# Mutations in a nanobody designed against a toxin

Target toxin: MKRTIQVMQEADADLKSIWFYGYWNFGINKAEDYARKLYQRFYHLEENELGRKRVDLGNAIFSMPHREHVIYYLVESENVFIMRVLHHSQDALSQISIPIWF

Starting nanobody (both chains are numbered sequentially): EVQLVESGGGVVQPGGSLRLSCAASGSIFDAFLAAWYRQAPGKQRELVALIFSDGSTFSADSVKGRFTISRVNAKDTVYLQMNSLRPEDTALYYCYMFLLSGGTLESYWGQGTLVTVSS

Backbone model:
């Protein structure tokens, strides 16, 4: 079964912050490589095993680690909604803001 | 494959202005970001300004208040308005785009347009 990957607005903002941090601290090559590999991890979810189920964050919410970050996503039918990409030191409960009617 | 072509470079006196254009051969709708970089002889390439998909921008401290990046998706074009030019701004200016294509982010560079600021 092939899923559709959709990157949500808040995750897009997270990706921009991650790219900017990487650029200023490690240069363009590192920032590009990190962002490219993050997107590859998103699209891995099209046909592959889902990560850890996160009932503590809400129904149908999952997480998957990637280096210094954790990818949080909602799985609904054949769609995967990338909600956030947070540094592993951040508190997911305080950072995830999703509608309760999903 | 997307190709980027810069134009608008030239020779200008200090205090003058130039507007650089970067025309893309394909849609820039899926650009994660577009940017202008510059490289002076013997120096490393540096970020000048960037614009993200949502229109938010950043400019390096050395050009803040003098350079403005913008994009017009309908024209697949990114611009750099350069005002109050200084001799230190002399460099080869490169257009850069980081675009999502088929689930993969790919980087594209133009060949550069030369800006020379001298009296």
């Amino acid at each position: 079964m092939k899923r559709t990957i959709q990157v949500m607005q808040e995750a897009d903002a997270d990706l921009k912050s991650i790219w900017f941090y990487g650029y200023w601290n490690f240069g363009i090559n590192k920032a590009e490589d990190y962002a490219r590999k993050l997107y590859q991890r998103f699209y891995h979810l099209e046909e592959n095993e889902l990560g850890r189920k996160r009932v503590d964050l809400g129904n149908a919410i999952f997480s998957m680690p990637h280096r210094e970050h954790v990818i949080y996503y909602l799985v609904e039918s054949e769609n995967v909604f990338i909600m956030r990409v947070l540094h592993h030191s951040q508190d997911a409960l305080s950072q995830i803001s999703i509608p309760i009617w999903f | 494959e997307v190709q980027l072509v810069e134009s608008g470079g030239g020779v200008v006196q200090p205090g003058g202005s130039l507007r650089l254009s970067c025309a893309a051969s394909g849609s820039i709708f899926d650009a994660f970001l577009a940017a202008w970089y510059r490289q002076a002889p013997g120096k490393q390439r540096e970020l000048v300004a960037l614009i993200f998909s949502d229109g938010s921008t950043f400019s390096a401290d050395s050009v803040k208040g003098r350079f403005t990046i913008s994009r017009v998706n309908a024209k697949d074009t990114v611009y750099l308005q350069m005002n109050s030019l200084r001799p230190e701004d002399t460099a080869l200016y490169y257009c850069y785009m980081f675009l999502l294509s088929g689930g993969t982010l790919e980087s594209y560079w133009g060949q550069g347009t030369l800006v020379t600021v001298s009296s």

All structures and binding outcomes described here are computed predictions rather than measurements.

## Binder loops facing target K16 and the helices

Introducing A34->M, D54->N and G103->R into the binder increases its predicted affinity for the target, and this mutant becomes the current lead. In CDR3, G103 only grazes target Y39 and Y43, whereas R103 packs against Y43 and E46 and forms a salt bridge with E46, despite the like charge of target K2 nearby. In CDR2, N54 gives up the salt bridge that D54 makes with target K16. Position 34 in CDR1 has no stable contact either way. The arginine is a plausible source of the gain, but the three mutations are not separated here.

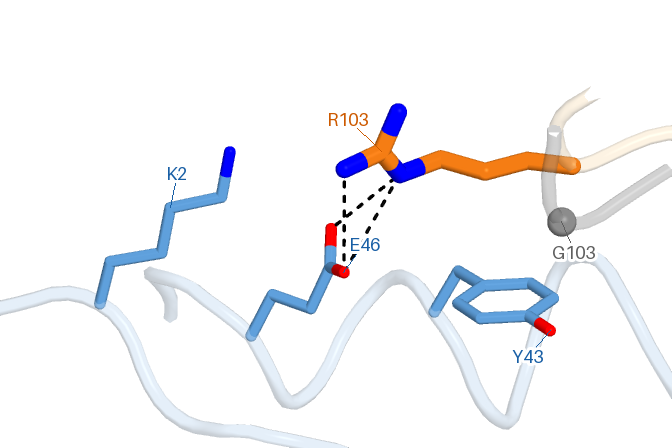
G103->R beside target K2, Y43 and E46, with the old side chain gray, the new one orange and target residues blue. Each close-up shows one of several predicted models, with close polar atoms joined by dashes; the discussion ignores those that don't recur across predictions.

Carrying F32->L in CDR1, the binder is predicted to be much weaker than the current lead. F32 rests against target L15, K16, W19 and Y39, while leucine only brushes D12, L15 and K16. Other packing is lost too, including that of binder F52 on target W19. The broad aromatic ring appears to fill a space that leucine cannot.

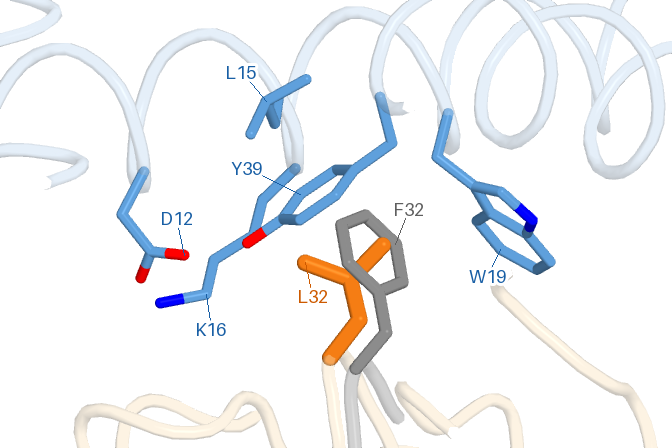
F32->L with target D12, L15, K16, W19 and Y39.

Following F58->L in CDR2, the binder is expected to bind less tightly. F58 covers target F20 and W24, but leucine reaches only F20, and binder Y37 also loses target Y23. A smaller side chain probably leaves part of this aromatic patch uncovered.

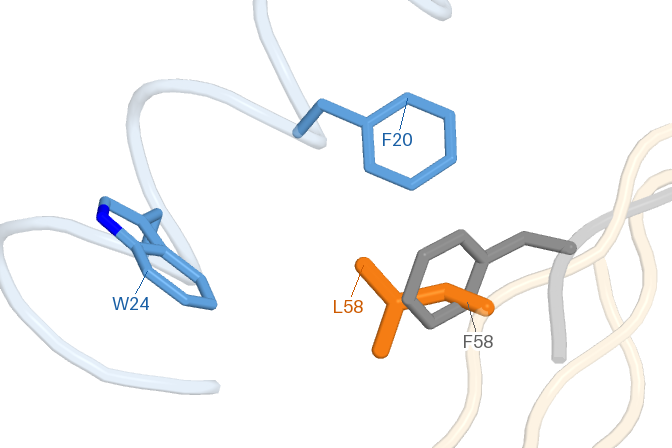
F58->L with target F20 and W24.

## CDR2 and CDR3 around target W19 and E32

For F52->A, F98->L and E106->D together, the predicted binding outlook is strongly negative. The mutant has no reliably modelled binding mode. In the current lead, F52 packs against target K16, W19 and F20, F98 lies against W19, E32 and A35, and E106 just reaches R36. Removing both rings around W19 is a likely cause, although no single mutation can be blamed.

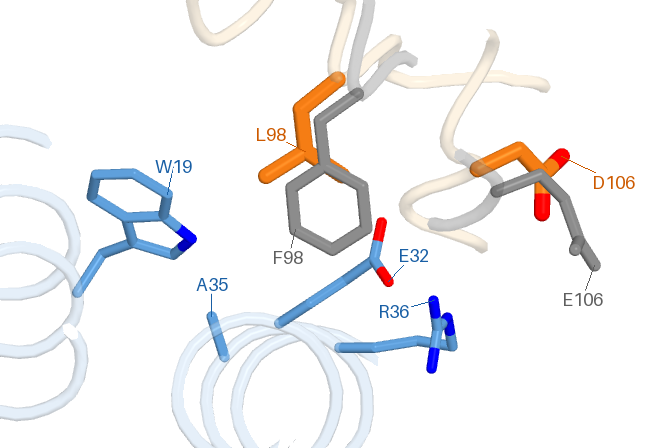
F98->L and E106->D with target W19, E32, A35 and R36.

Carrying F52->Y, Y96->W and L105->I, the binder is severely impaired in predicted binding relative to the current lead, and its placement is uncertain. Besides F52, this alters Y96, which contacts target I28 and hydrogen bonds to E32, and L105, which packs against target A35 and Y39 and makes a backbone hydrogen bond to R36. The substitutions are chemically conservative, so the combined result suggests a fit that is sensitive to shape.

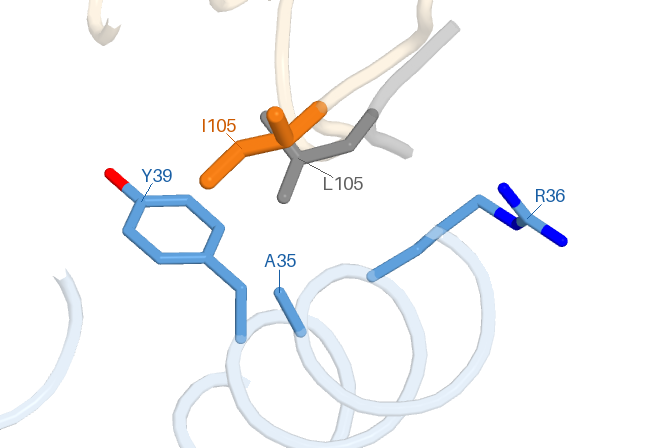
L105->I with target A35, R36 and Y39.

Introducing Y96->T alone sharply decreases the predicted affinity and leaves no dependable model of the complex. Threonine retains a hydroxyl group, but it is probably too short to replace either the tyrosine's packing on target I28 and E32 or its hydrogen bond to E32.

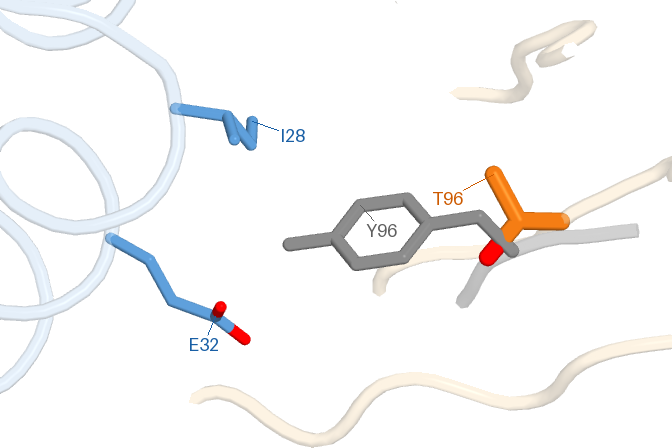
Y96->T with target I28 and E32.

With S107->D in CDR3, the binder is probably far weaker than the current lead, and the prediction again fails to settle on a binding mode. S107 hydrogen bonds to target E32. Aspartate would replace a hydrogen bond donor with a negative charge beside that glutamate, making repulsion a reasonable explanation.

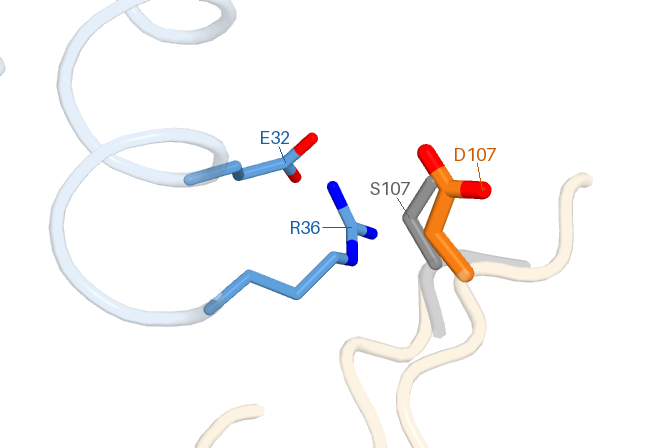
S107->D with target E32 and R36.

## The periphery and CDR3

Following N54->G, the binder is expected to bind about as tightly as the current lead, which is retained. N54 makes only marginal contact with target K16, and glycine makes no lasting contact. Binder Y37 also loses its packing on target I28. The asparagine side chain appears to contribute little.

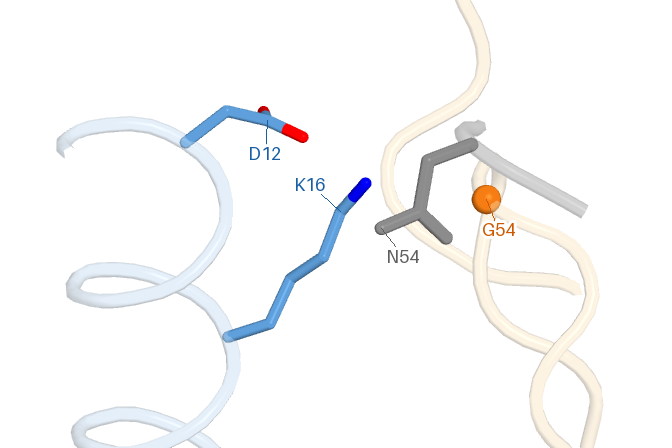
N54->G with target D12 and K16.

For R103->M, the modelled outlook for binding is negative. Methionine is long and flexible but uncharged, and it keeps neither the salt bridge with target E46 nor the packing on Y43 and E46. Nearby, binder L105 trades target A35 for Q40. The arginine's attraction to E46 seems to outweigh any repulsion from target K2.

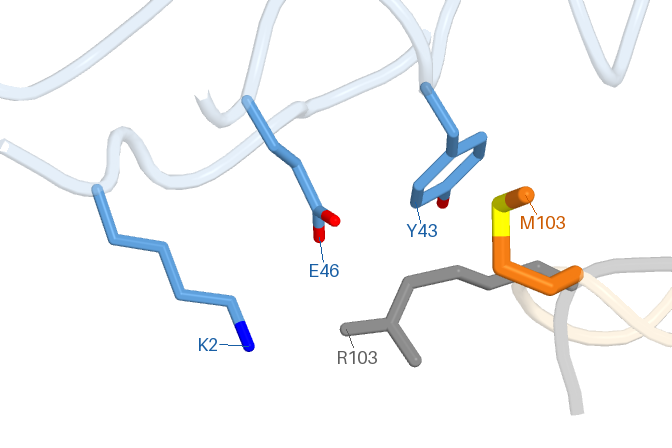
R103->M with target K2, Y43 and E46.

Carrying F98->Y, the binder falls below the current lead in predicted binding. The tyrosine gains a hydrogen bond to the backbone of target E32 and still packs against that residue, but it loses the phenylalanine's contacts with W19 and A35. Accommodating the hydroxyl may pull the ring away from nonpolar packing that is worth more than the new bond.

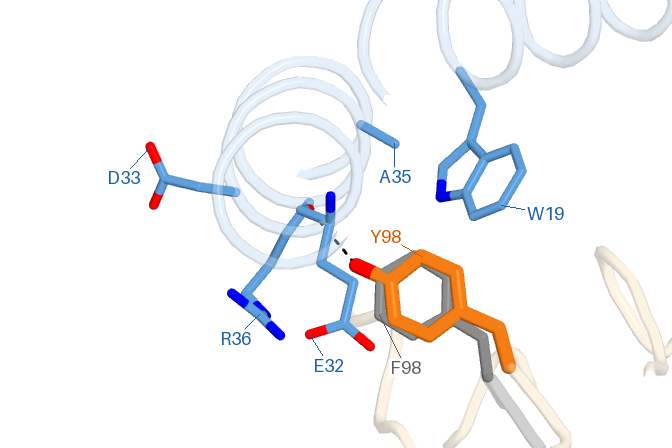
F98->Y with target W19, E32, D33, A35 and R36.

Introducing R103->L lowers the computed affinity. Like methionine, leucine finds no stable partner in place of target Y43 and E46. Elsewhere, binder L47 gains a backbone hydrogen bond to target Y23, while binder F52 loses W19. Hydrophobicity evidently does not substitute for arginine's reach and charge.

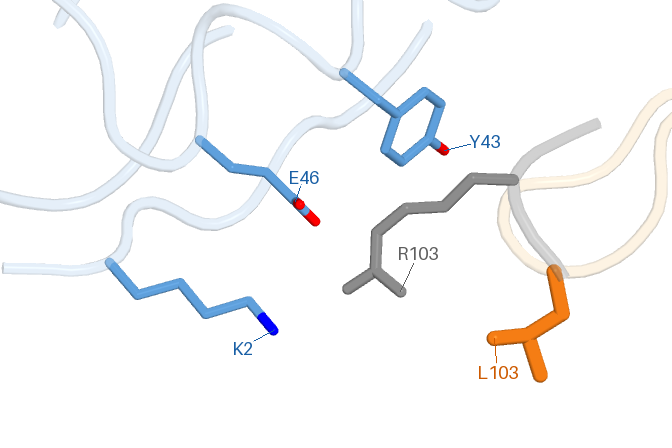
R103->L with target K2, Y43 and E46.

With F52->L, S53->V and F98->H, the binder is predicted to be much weaker than the current lead and cannot be placed on the target with confidence. Both phenylalanines that contact target W19 are replaced, one by a smaller aliphatic group and one by a more polar ring. Valine also lacks the hydroxyl with which S53 can hydrogen bond to target K16. Any of these changes could contribute.

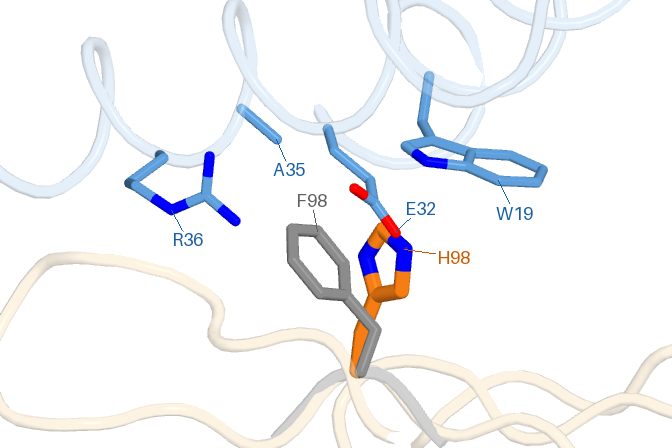
F98->H, superimposed on the current lead's pose, with target W19, E32, A35 and R36.

Following S101->P in CDR3, the binder is expected to bind far less tightly, with no well-defined complex. S101 has no persistent target contact, so direct interactions do not explain the result. Proline restricts the backbone and removes its amide hydrogen, which may distort the loop that presents binder L100, R103 and L105.

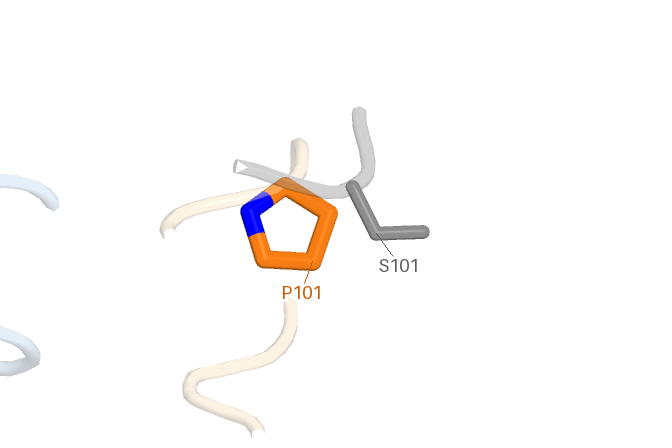
S101->P, superimposed on the current lead's pose, with no target residue near enough to show.

## CDR1 and CDR3 across the target helices

For F32->I, the predicted binding outlook is strongly negative. Isoleucine packs only against target K16, giving up L15, W19 and Y39. Binder L50 and F52 also lose target W19, although binder Y96 gains it, and R103 loses its packing on target E46. As with leucine, an aliphatic side chain seems unable to support the arrangement around W19.

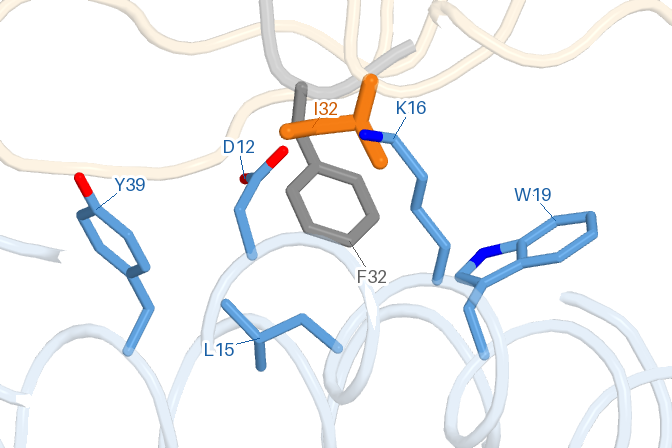
F32->I with target D12, L15, K16, W19 and Y39.

Carrying F32->Y, L33->E and L105->A, the binder is greatly impaired in modelled binding and shifts on the target. Y32 holds none of the phenylalanine's contacts. E33 exchanges packing on target W19 for a salt bridge with K16. A105 touches target R36 but loses the backbone hydrogen bond and the packing on A35 and Y39, which binder L100 and S101 respectively take up. The new contacts apparently cannot offset the losses, though the individual effects remain unresolved.

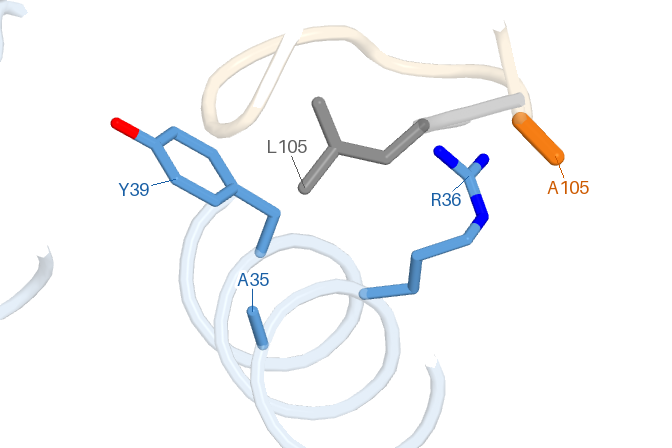
L105->A with target A35, R36 and Y39.

Introducing R103->I greatly decreases the predicted affinity. Contact from this position to target Y43 and E46 disappears, binder L105 moves from target A35 to Q40, and binder Y37 loses target Y23. Every nonpolar replacement tried here forfeits the salt bridge. The contacts do not clearly explain the larger penalty for isoleucine, whose branching near the backbone may constrain the loop.

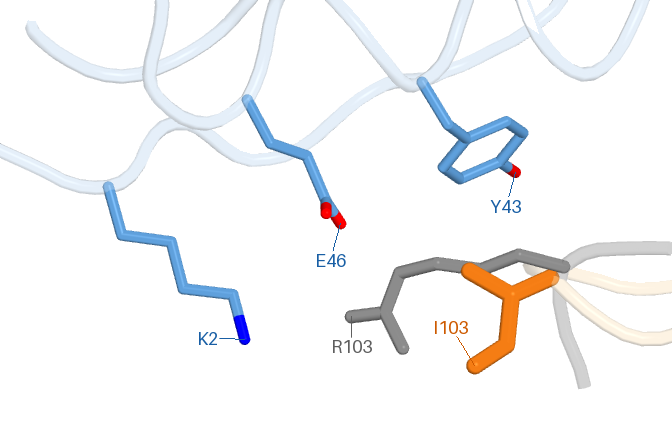
R103->I with target K2, Y43 and E46.

With Y96->W alone, the binder is probably weaker than the current lead. Tryptophan preserves the packing on target I28 and E32 and the hydrogen bond to E32, and it also reaches W19. However, binder L50, F52 and R103 lose packing on target F20, W19 and E46, respectively. The larger ring may displace its neighbors. Because this mutant still has a defined binding mode, Y96->W alone does not account for the earlier triple mutant's lack of one.

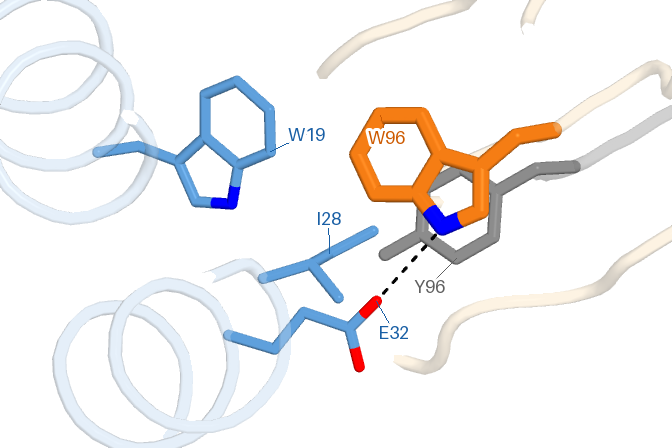
Y96->W with target W19, I28 and E32.

## Loop positions outside the contact surface

Following T57->I in CDR2, the binder is expected to bind more tightly, and this mutant becomes the current lead. Neither threonine nor isoleucine contacts the target consistently, and binder R103 loses its packing on target E46, so the contacts do not explain the gain. Isoleucine might help to position the adjacent binder F58.

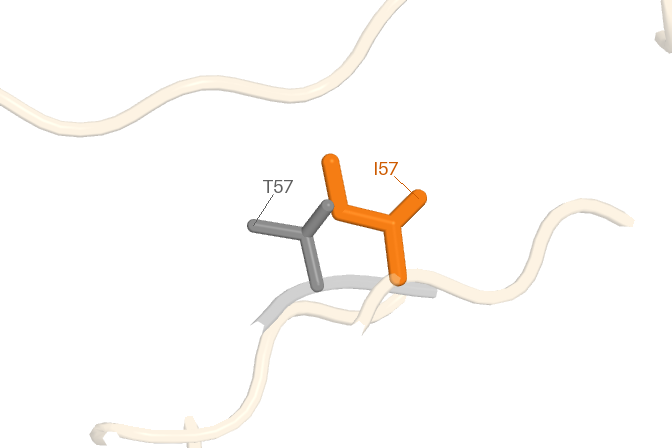
T57->I, with no target residue near enough to show.

For S101->V on this new background, the predicted binding outlook is positive, and the mutation is kept. Valine, like serine, makes no stable target contact, while binder Y96 loses its packing on target E32 but retains the hydrogen bond. The benefit is presumably indirect. Valine may favor a useful CDR3 conformation that proline disrupts.

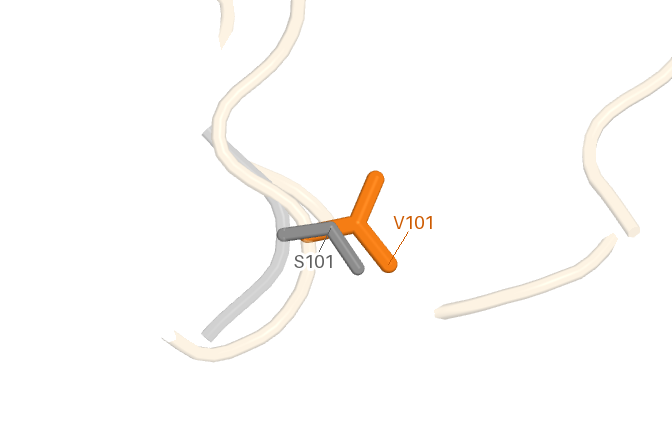
S101->V, with no target residue near enough to show.

## The complex and the target's preferences

The best design overall carries A34->M, D54->N, T57->I, S101->V and G103->R. It is predicted to bind far better than the starting nanobody, with a confidently modelled interface.

Final nanobody: EVQLVESGGGVVQPGGSLRLSCAASGSIFDAFLMAWYRQAPGKQRELVALIFSNGSIFSADSVKGRFTISRVNAKDTVYLQMNSLRPEDTALYYCYMFLLVGRTLESYWGQGTLVTVSS

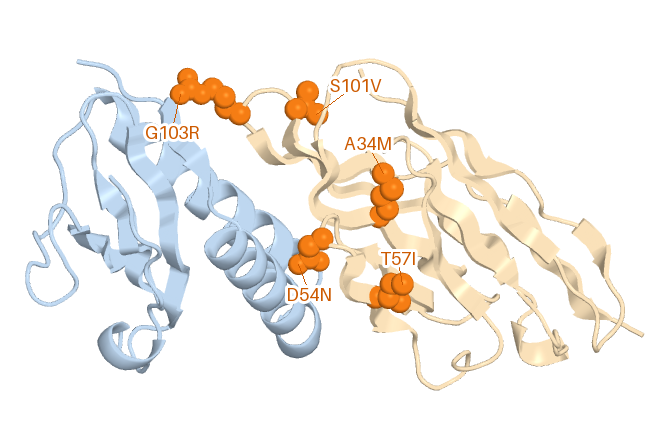
The whole final complex, with the target pale blue, the binder pale orange and side chains that differ from the start as orange spheres.

The predictions favor closely fitted nonpolar packing around target W19, supplied by binder F32, L33, L50, F52 and F98, with F58 extending it over target F20 and W24. Phenylalanine is preferred to the single substitutions tried at positions 32, 58 and 98. Binder L100 and L105 cover target Y39, and L105 also packs on A35 and makes a backbone hydrogen bond to R36. Evidence for keeping L33, F52 and L105 comes only from combined mutations.

Among polar interactions, the predictions favor neutral hydrogen bond donors facing target E32, namely binder Y96 and S107, and a long, positively charged side chain at binder position 103 to reach target Y43 and E46. Binder S53 hydrogen bonds to target K16, whereas position 54 tolerates glycine. Away from the contact surface, isoleucine at 57 and valine at 101 are favored, for reasons that remain uncertain.

The predictions disfavor shrinking the binder's aromatic side chains, enlarging Y96, placing an acid beside target E32, making position 103 nonpolar or putting proline at 101. They also argue against trading the packing on target W19 for a new polar contact.